The target was phenylacetic acid degradation protein PaaD, from the TACK group.

Target sequence: MSGDGELKRLFDKFSQDPYCRLLGIRLLELKRGYSKVALRVTEDMLNFHGVAHGGLILSVADAAFAAASNSHNRVAIALNININYRRPVRAGEELVAEAFEESLGRTTALYRVVVRDSAGNVVAICEGLAYRRDEPVVS

Starting antibody Fv, numbered sequentially along each chain: VH: QVQLQQSDAELVKPGASVKISCKASGYTFIDDSMHWAKQKPEQGLEWIGYITAFNLDAKYNEKFKGKATLTADKSSSTAYMQLNSLTSEDSAVYFCKRLSLQHWGQGTTLTVSS VL: DIQMTQSPASLSVSVGETVTITCRASENVGILVAWYQQKQGKSPQLLVYAISRLADGVPSRFSGSGSGTQYSLKINSLQSEDFGSYYCQHHDYSDETFGGGTRLEIK

The two are predicted to dock like this:
Amino acid sequence: MSGDGELKRLFDKFSQDPYCRLLGIRLLELKRGYSKVALRVTEDMLNFHGVAHGGLILSVADAAFAAASNSHNRVAIALNININYRRPVRAGEELVAEAFEESLGRTTALYRVVVRDSAGNVVAICEGLAYRRDEPVVS
Amino acid sequence: QVQLQQSDAELVKPGASVKISCKASGYTFIDDSMHWAKQKPEQGLEWIGYITAFNLDAKYNEKFKGKATLTADKSSSTAYMQLNSLTSEDSAVYFCKRLSLQHWGQGTTLTVSS
Amino acid sequence: DIQMTQSPASLSVSVGETVTITCRASENVGILVAWYQQKQGKSPQLLVYAISRLADGVPSRFSGSGSGTQYSLKINSLQSEDFGSYYCQHHDYSDETFGGGTRLEIK
Repeated sequence: MSGDGELKRLFDKFSQDPYCRLLGIRLLELKRGYSKVALRVTEDMLNFHGVAHGGLILSVADAAFAAASNSHNRVAIALNININYRRPVRAGEELVAEAFEESLGRTTALYRVVVRDSAGNVVAICEGLAYRRDEPVVS
Repeated sequence: QVQLQQSDAELVKPGASVKISCKASGYTFIDDSMHWAKQKPEQGLEWIGYITAFNLDAKYNEKFKGKATLTADKSSSTAYMQLNSLTSEDSAVYFCKRLSLQHWGQGTTLTVSS
Repeated sequence: DIQMTQSPASLSVSVGETVTITCRASENVGILVAWYQQKQGKSPQLLVYAISRLADGVPSRFSGSGSGTQYSLKINSLQSEDFGSYYCQHHDYSDETFGGGTRLEIK
């Protein structure tokens, strides 16, 4: 299979992720070791302070991490994700997360994720550690 | 206090090449992409492309493939755009900008004159 | 590729008037639409993002609206500092497309 065809099938599979569909998280771009996702923040996603829930922001970051870590067509499972919140986000804004591969080992891989608001300001920074299996994500 | 400082105006002859710089400060350079845009006098803005500082991967507007080459130096937090085979149609102000919508460089005026 | 068709190309108006500038996308572009003001010799300045959200420090006389393929910037009760050029932009954090611009001049 060509690399372009494989990435397209991976893109299509990640776009069907049930949790991402539940929240409205959309995959915008996928490359080997890189992903970009977006989500529109709704009123239902706010905490009691009236800003986007920290769990929602983490969910957007996790989606980017999952797509990037699985982009080599080896099943990758999250072992750890940590998040540092930098800026609040209001309803109606678009969150965009980008995952960048920091290191790729045989059994583990490390990713940095940057989450931004609709104006491109940094909302959160994450590190994610993935465990890599030998089985493919797509045939 | 994000700053994008572009190199000085250039006056060059047709057929030459030029390299415009954009030095970034006030944010983590490798976490972002640097975009470039062209503006001819009395005309609108055209997007040229971007470079992702983390992995140095570049993407181009099809119109500018072969004309522009985007690079970056992580250690100096500087992005570069090289323009080749210059003609009078390349005379314009060129801006760098962050992925963040509010941060633009001051612009670099390129004049291609015989 | 997405095209952003902006109109009018220029407009001559008086202080205190209300102005609407429009931008039509070649297809549905979602909410990642922004508007910029550019003074002569300066860089563009962000006014509106996500269709209708004002950037920090932008006066409330500016407002954005739109959906689907049609987007507008409205300036109520124009002030003398509002004259200059205005651009719409579609931005998906990757590809960017700018409208052709609108020059707003004092009548």

All structures and binding changes described here were computed predictions, and none was measured in the lab.

The first mutant changed heavy aspartate 32 to phenylalanine. This CDR-H1 aspartate formed a salt bridge with target Arg116. The mutant's predicted affinity was lower than that of the starting design, which remained the baseline. The complex could no longer be modelled reliably, probably because a neutral ring could not replace the charge pairing.

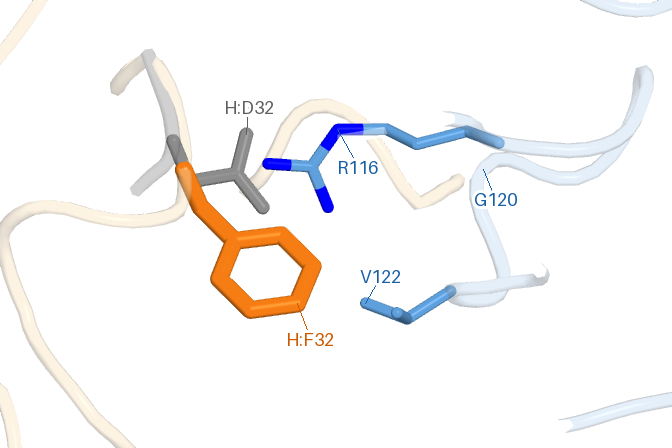
Heavy aspartate 32 to phenylalanine beside target Arg116, Gly120 and Val122, with the old side chain gray, the new one orange and target residues blue. The close-ups each come from a single predicted structure, whose polar contacts are dashed; a bond that most other predictions lack is treated as absent in the text.

The next swap was heavy serine 100 to aspartate, in CDR-H3. The serine hydrogen-bonded to the backbone of target Ala119 and lay against Gly120. With the swap applied, binding was expected to weaken, and no dependable pose emerged. Aspartate cannot donate a hydrogen bond as a hydroxyl can, and its charge may have been poorly tolerated so close to the target loop.

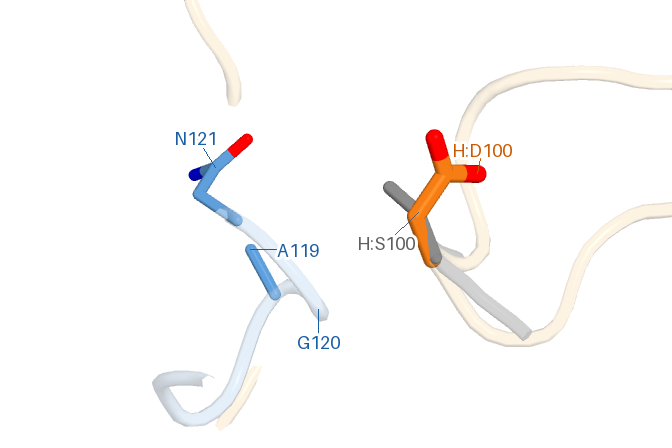
Heavy serine 100 to aspartate, with target Ala119, Gly120 and Asn121.

Light isoleucine 31 to threonine altered a CDR-L1 residue that rested against target Arg40 and Glu94. The baseline was predicted to be the better binder, and the mutant's placement was uncertain. The smaller, more polar threonine may have covered the aliphatic stems of those target side chains less well.

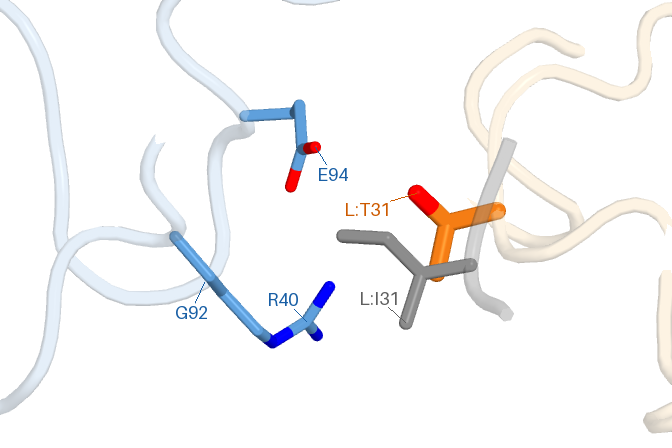
Light isoleucine 31 to threonine, with target Arg40, Gly92 and Glu94.

One mutant combined heavy tyrosine 50 to proline, heavy arginine 98 to lysine, light tyrosine 49 to serine and light arginine 53 to lysine. Heavy Tyr50 grazed target Glu29 and Lys31, and heavy Arg98 sat near the like-charged target Arg116. Light Tyr49 leaned on target Glu93, Ser118 and Ala119. Light Arg53, close to target Arg90, hydrogen-bonded to the Ala91 backbone and touched Gly92 and Glu93.

Versus the baseline, this mutant was predicted to bind worse, and it had no settled pose. Lost aromatic packing or a proline-distorted strand could have contributed, but the swaps could not be separated.

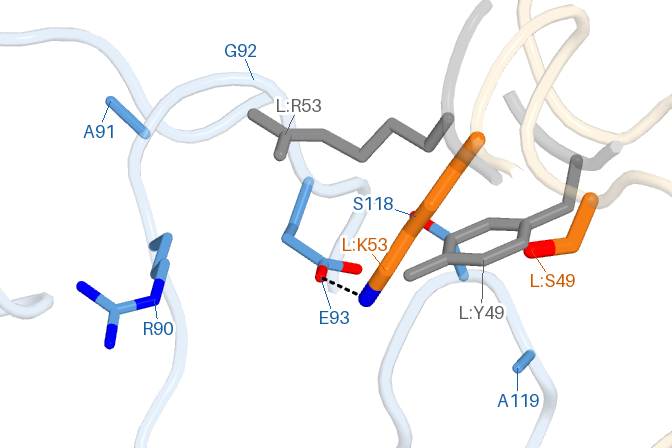
Light arginine 53 to lysine and light tyrosine 49 to serine, with target Arg90 to Glu93, Ser118 and Ala119.

Heavy glutamine 102 to asparagine shortened a CDR-H3 side chain that hydrogen-bonded to target Asn121. Its modelled effect was to weaken binding, leaving the antibody's position in doubt. With one methylene fewer, the amide may have fallen short of its partner.

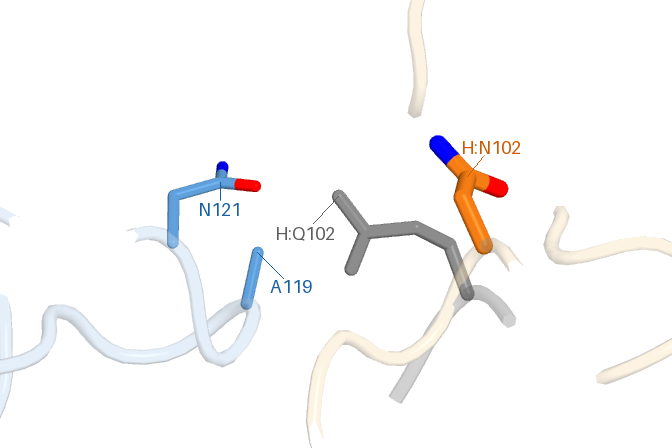
Heavy glutamine 102 to asparagine, with target Ala119 and Asn121.

Heavy aspartate 31 to leucine replaced a CDR-H1 residue that touched target Arg112 and Val114 and formed a salt bridge with the former. The computed verdict was improved binding, and this mutant became the baseline. Leucine kept both packing contacts and gave up the salt bridge, while its backbone gained a hydrogen bond to target Arg116. A nonpolar side chain probably suited the surface around target Val114 better than a carboxylate did.

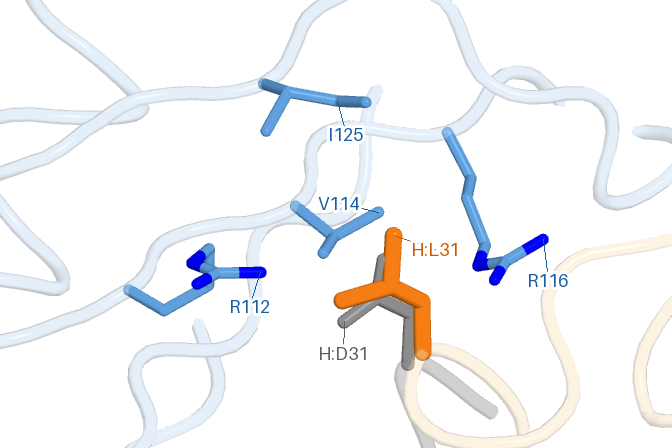
Heavy aspartate 31 to leucine, with target Arg112, Val114, Arg116 and Ile125.

Light serine 94 to asparagine changed a CDR-L3 residue that only brushed target Lys36. Predicted affinity was about the same, so the baseline stood. The asparagine did hydrogen-bond to that lysine, but such a bond may gain little over the bonds both groups would otherwise make with water.

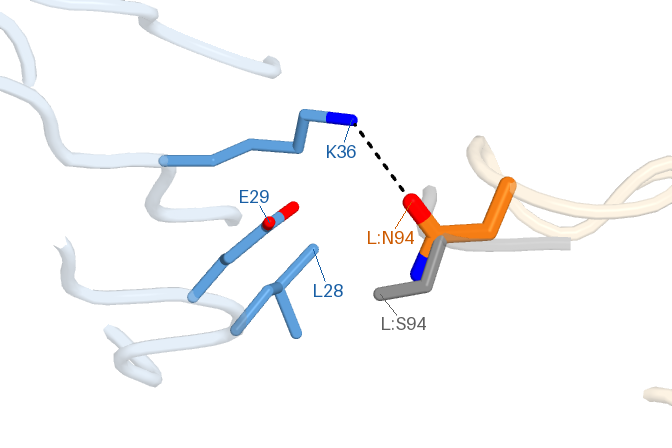
Light serine 94 to asparagine, with target Leu28, Glu29 and Lys36.

Another mutant joined light serine 94 to asparagine with light valine 29 to isoleucine, light leucine 32 to arginine and light aspartate 95 to tyrosine. Light Leu32 lay against target Glu94 and Ser118, and light Ser94 skimmed target Lys36. The other two had no persistent contact. With these swaps applied, binding was expected to strengthen, and all four entered the baseline.

Light Arg32 formed a salt bridge with target Glu94, light Asn94 lightly touched target Glu29 and Lys36, and light Ile29 and Tyr95 stayed clear. Elsewhere, heavy Lys59 paired with target Glu29 and light His91 met target Ser118. Packing was lost between heavy Phe54 and target Glu102, light Ile31 and target Arg40, and light Tyr49 and target Ser118. The new salt bridges were a plausible source of the gain, though no single swap could be credited.

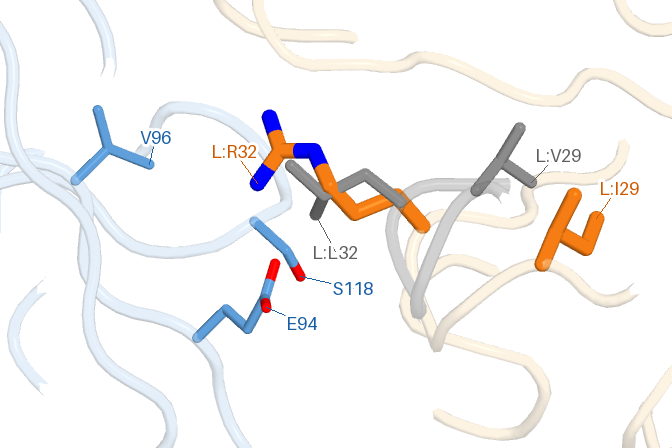
Light leucine 32 to arginine and light valine 29 to isoleucine, with target Glu94, Val96 and Ser118.

Light histidine 91 to aspartate replaced the CDR-L3 ring resting on target Ser118. The baseline was predicted to outperform this mutant. The aspartate made no lasting contact, heavy Leu101 came away from target Ala119, and light Arg53 left target Arg90. Light Ile31 regained target Arg40, but heavy Lys59 approached the like-charged target Lys31. The ring may have helped seat the antibody against the target's Ser118 loop.

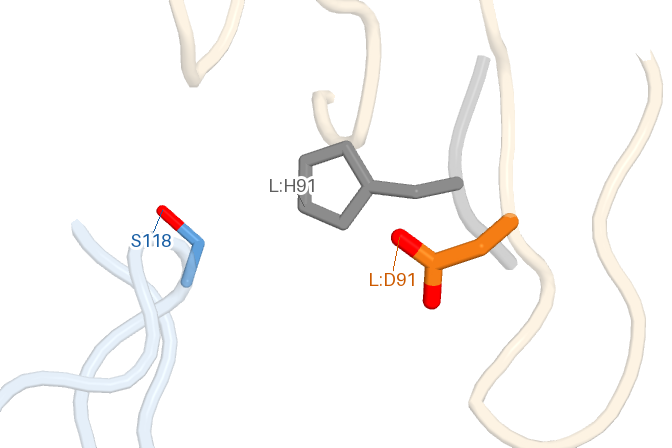
Light histidine 91 to aspartate, with target Ser118.

Heavy serine 33 to glutamate and heavy serine 100 to aspartate were combined with light isoleucine 31 to leucine and light arginine 32 to leucine. Heavy Ser33 had no regular partner, and heavy Ser100 touched target Gly120. Light Ile31 lay on target Glu93 and Glu94, and light Arg32 paired with the latter.

Versus the baseline, this mutant was predicted to bind far worse, with no trustworthy pose. It removed a salt bridge and included heavy Asp100, already unfavorable alone. Either could have contributed.

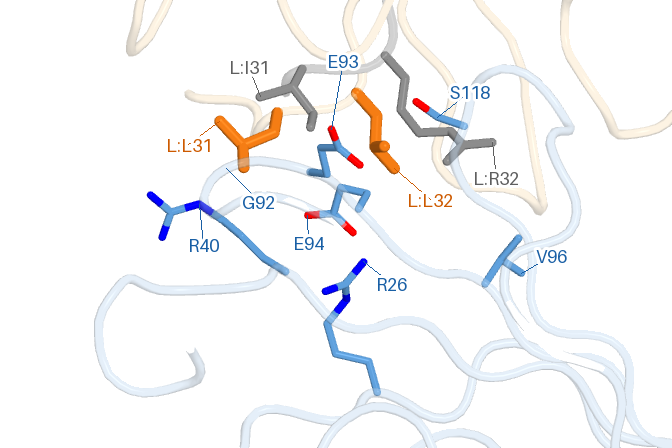
Light isoleucine 31 to leucine and light arginine 32 to leucine, with target residues including Arg40, Glu93 and Glu94.

The next mutant carried heavy tyrosine 50 to tryptophan, heavy lysine 59 to methionine, light alanine 50 to threonine and light tyrosine 93 to arginine. Heavy Tyr50 grazed target Glu29 and Lys36, heavy Lys59 paired with target Glu29, and light Ala50 brushed target Ser118. Light Tyr93 covered target Leu28, Ala38 and Val96, and hydrogen-bonded to Arg26, Glu94 and, through its backbone, Lys36.

The modelled effect was to weaken binding greatly, and the pose became unreliable. Losing the salt bridge and putting arginine in a partly nonpolar site flanked by positive charges were likely causes, though neither was tested alone.

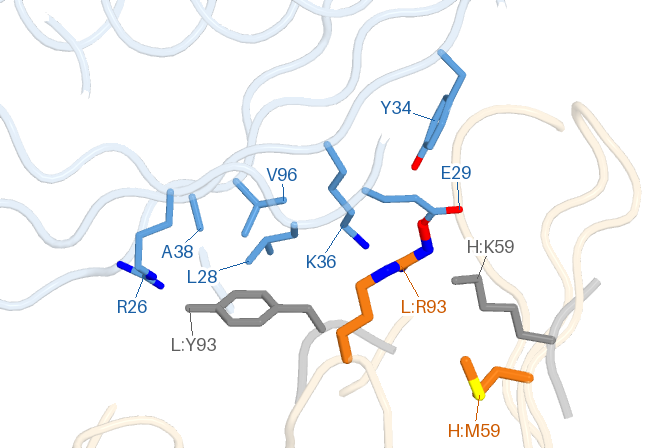
Light tyrosine 93 to arginine and heavy lysine 59 to methionine, with target residues including Arg26, Leu28, Glu29, Lys36 and Val96.

Heavy leucine 31 to aspartate, heavy phenylalanine 54 to glutamine, heavy leucine 99 to alanine and light arginine 53 to asparagine were made together. Heavy Leu31 touched target Phe100 and Val114, with its backbone bonded to Arg116. Heavy Phe54 lay on target Phe100 and Glu101, and heavy Leu99 skimmed target Glu98, Arg116 and Ala119. Light Arg53 contacted target Arg90 and the Ala91 backbone and formed a salt bridge with Glu93.

The computed verdict was sharply reduced binding. Heavy Asp31 kept the packing and recovered its salt bridge to target Arg112, but lost the backbone bond. Heavy Gln54 touched only target Phe100, heavy Ala99 made no stable contact, and light Asn53 had just a hydrogen bond to target Glu93. Several losses probably added up, consistent with the earlier preference for leucine at heavy 31.

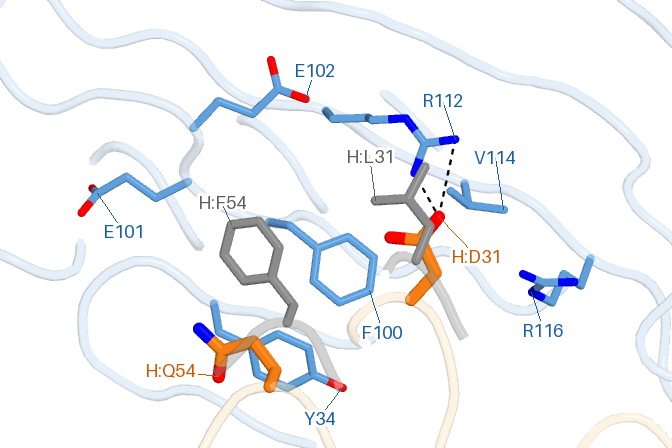
Heavy leucine 31 to aspartate and heavy phenylalanine 54 to glutamine, with target residues including Phe100, Glu101, Arg112, Val114 and Arg116.

Heavy tyrosine 50 to valine shrank the CDR-H2 residue that grazed target Glu29 and Lys36. Predicted affinity was higher, and this mutant became the baseline. Valine made no consistent target contact, while light Ile31 again reached target Arg40. The contacts did not clearly explain the gain.

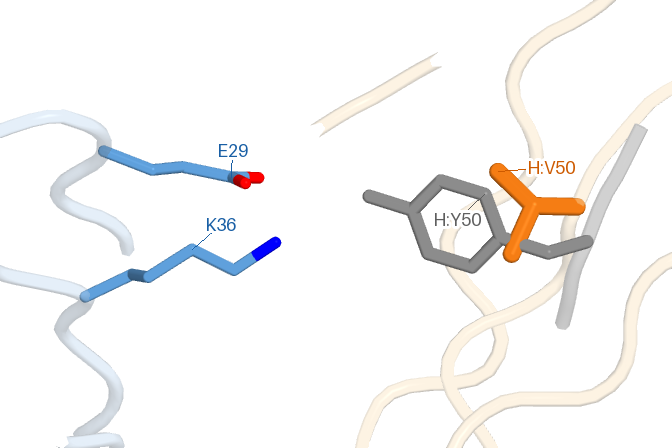
Heavy tyrosine 50 to valine, with target Glu29 and Lys36.

A further mutant combined heavy leucine 31 to methionine, heavy aspartate 57 to tyrosine, light tyrosine 49 to phenylalanine and light tyrosine 93 to aspartate. Heavy Leu31 lay on target Phe100, Arg112 and Val114, and heavy Asp57 paired with target Lys31 near Glu29. Light Tyr49 touched target Ala119, and light Tyr93 held its broad set of contacts around target Val96.

With these swaps applied, binding was expected to weaken greatly, and no credible pose was found. The lost salt bridge and the missing ring at light 93 seemed likelier causes than the two conservative swaps, but none was isolated.

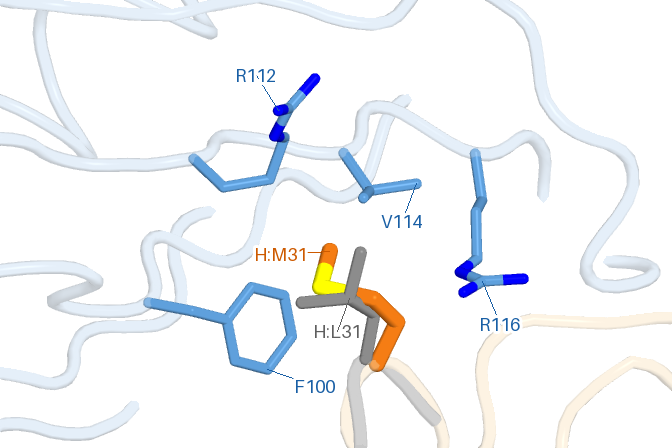
Heavy leucine 31 to methionine, laid onto the baseline's pose, with target Phe100, Arg112, Val114 and Arg116.

Light glutamate 96 to glutamine neutralized a CDR-L3 residue with no sustained target contact. The mutant was predicted to roughly match the baseline, which was kept. Glutamine made no steady contact either, so the charge probably mattered little there.

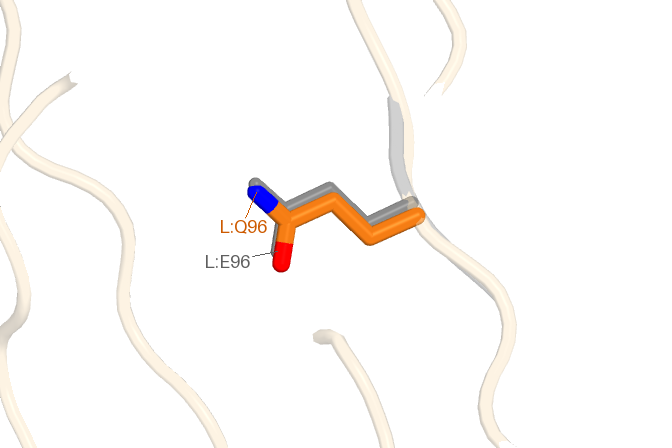
Light glutamate 96 to glutamine, with no target residue close enough to draw.

The best design overall carried heavy Leu31 and Val50 with light Ile29, Arg32, Asn94 and Tyr95. It was predicted to bind far better than the starting design, and its interface was modelled with confidence.

Final sequences: VH: QVQLQQSDAELVKPGASVKISCKASGYTFILDSMHWAKQKPEQGLEWIGVITAFNLDAKYNEKFKGKATLTADKSSSTAYMQLNSLTSEDSAVYFCKRLSLQHWGQGTTLTVSS VL: DIQMTQSPASLSVSVGETVTITCRASENIGIRVAWYQQKQGKSPQLLVYAISRLADGVPSRFSGSGSGTQYSLKINSLQSEDFGSYYCQHHDYNYETFGGGTRLEIK

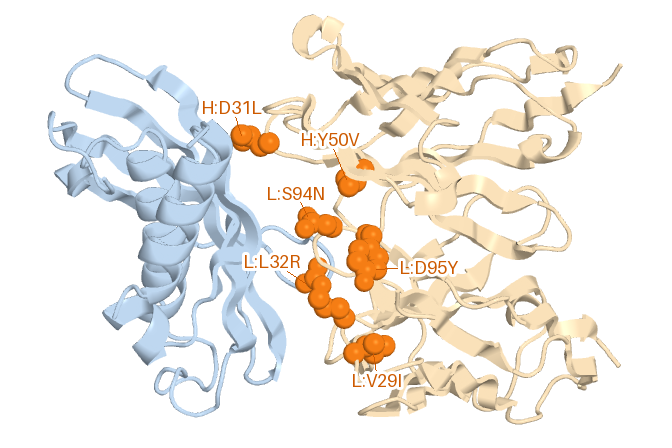
The final complex, with the target pale blue, the antibody pale orange and the side chains that differ from the start as orange spheres.

Overall, the predictions favored nonpolar side chains on the target's exposed strands, with matched charges around them. Leucine was preferred to aspartate at heavy 31, over target Phe100 and Val114. The best design also kept heavy Phe54 against target Tyr34 and Phe100, and light Tyr93 over target Leu28, Ala38 and Val96, although those rings were only replaced in combinations. Its salt bridges joined heavy Asp32 to target Arg116, heavy Asp57 to target Lys31, heavy Lys59 to target Glu29, light Arg32 to target Glu94 and light Arg53 to target Glu93. Of these, only heavy Asp32 was tested alone.

Along the target loop from Ser118 to Asn121, the predictions favored keeping light His91, heavy Ser100 and heavy Gln102, while heavy Leu101 supplied a backbone bond to target Ala119. They also preferred isoleucine to threonine at light 31 and valine to tyrosine at heavy 50. They argued against aspartate at heavy 100 or light 91, against losing the charge at heavy 32, and against replacing several well-engaged residues at once.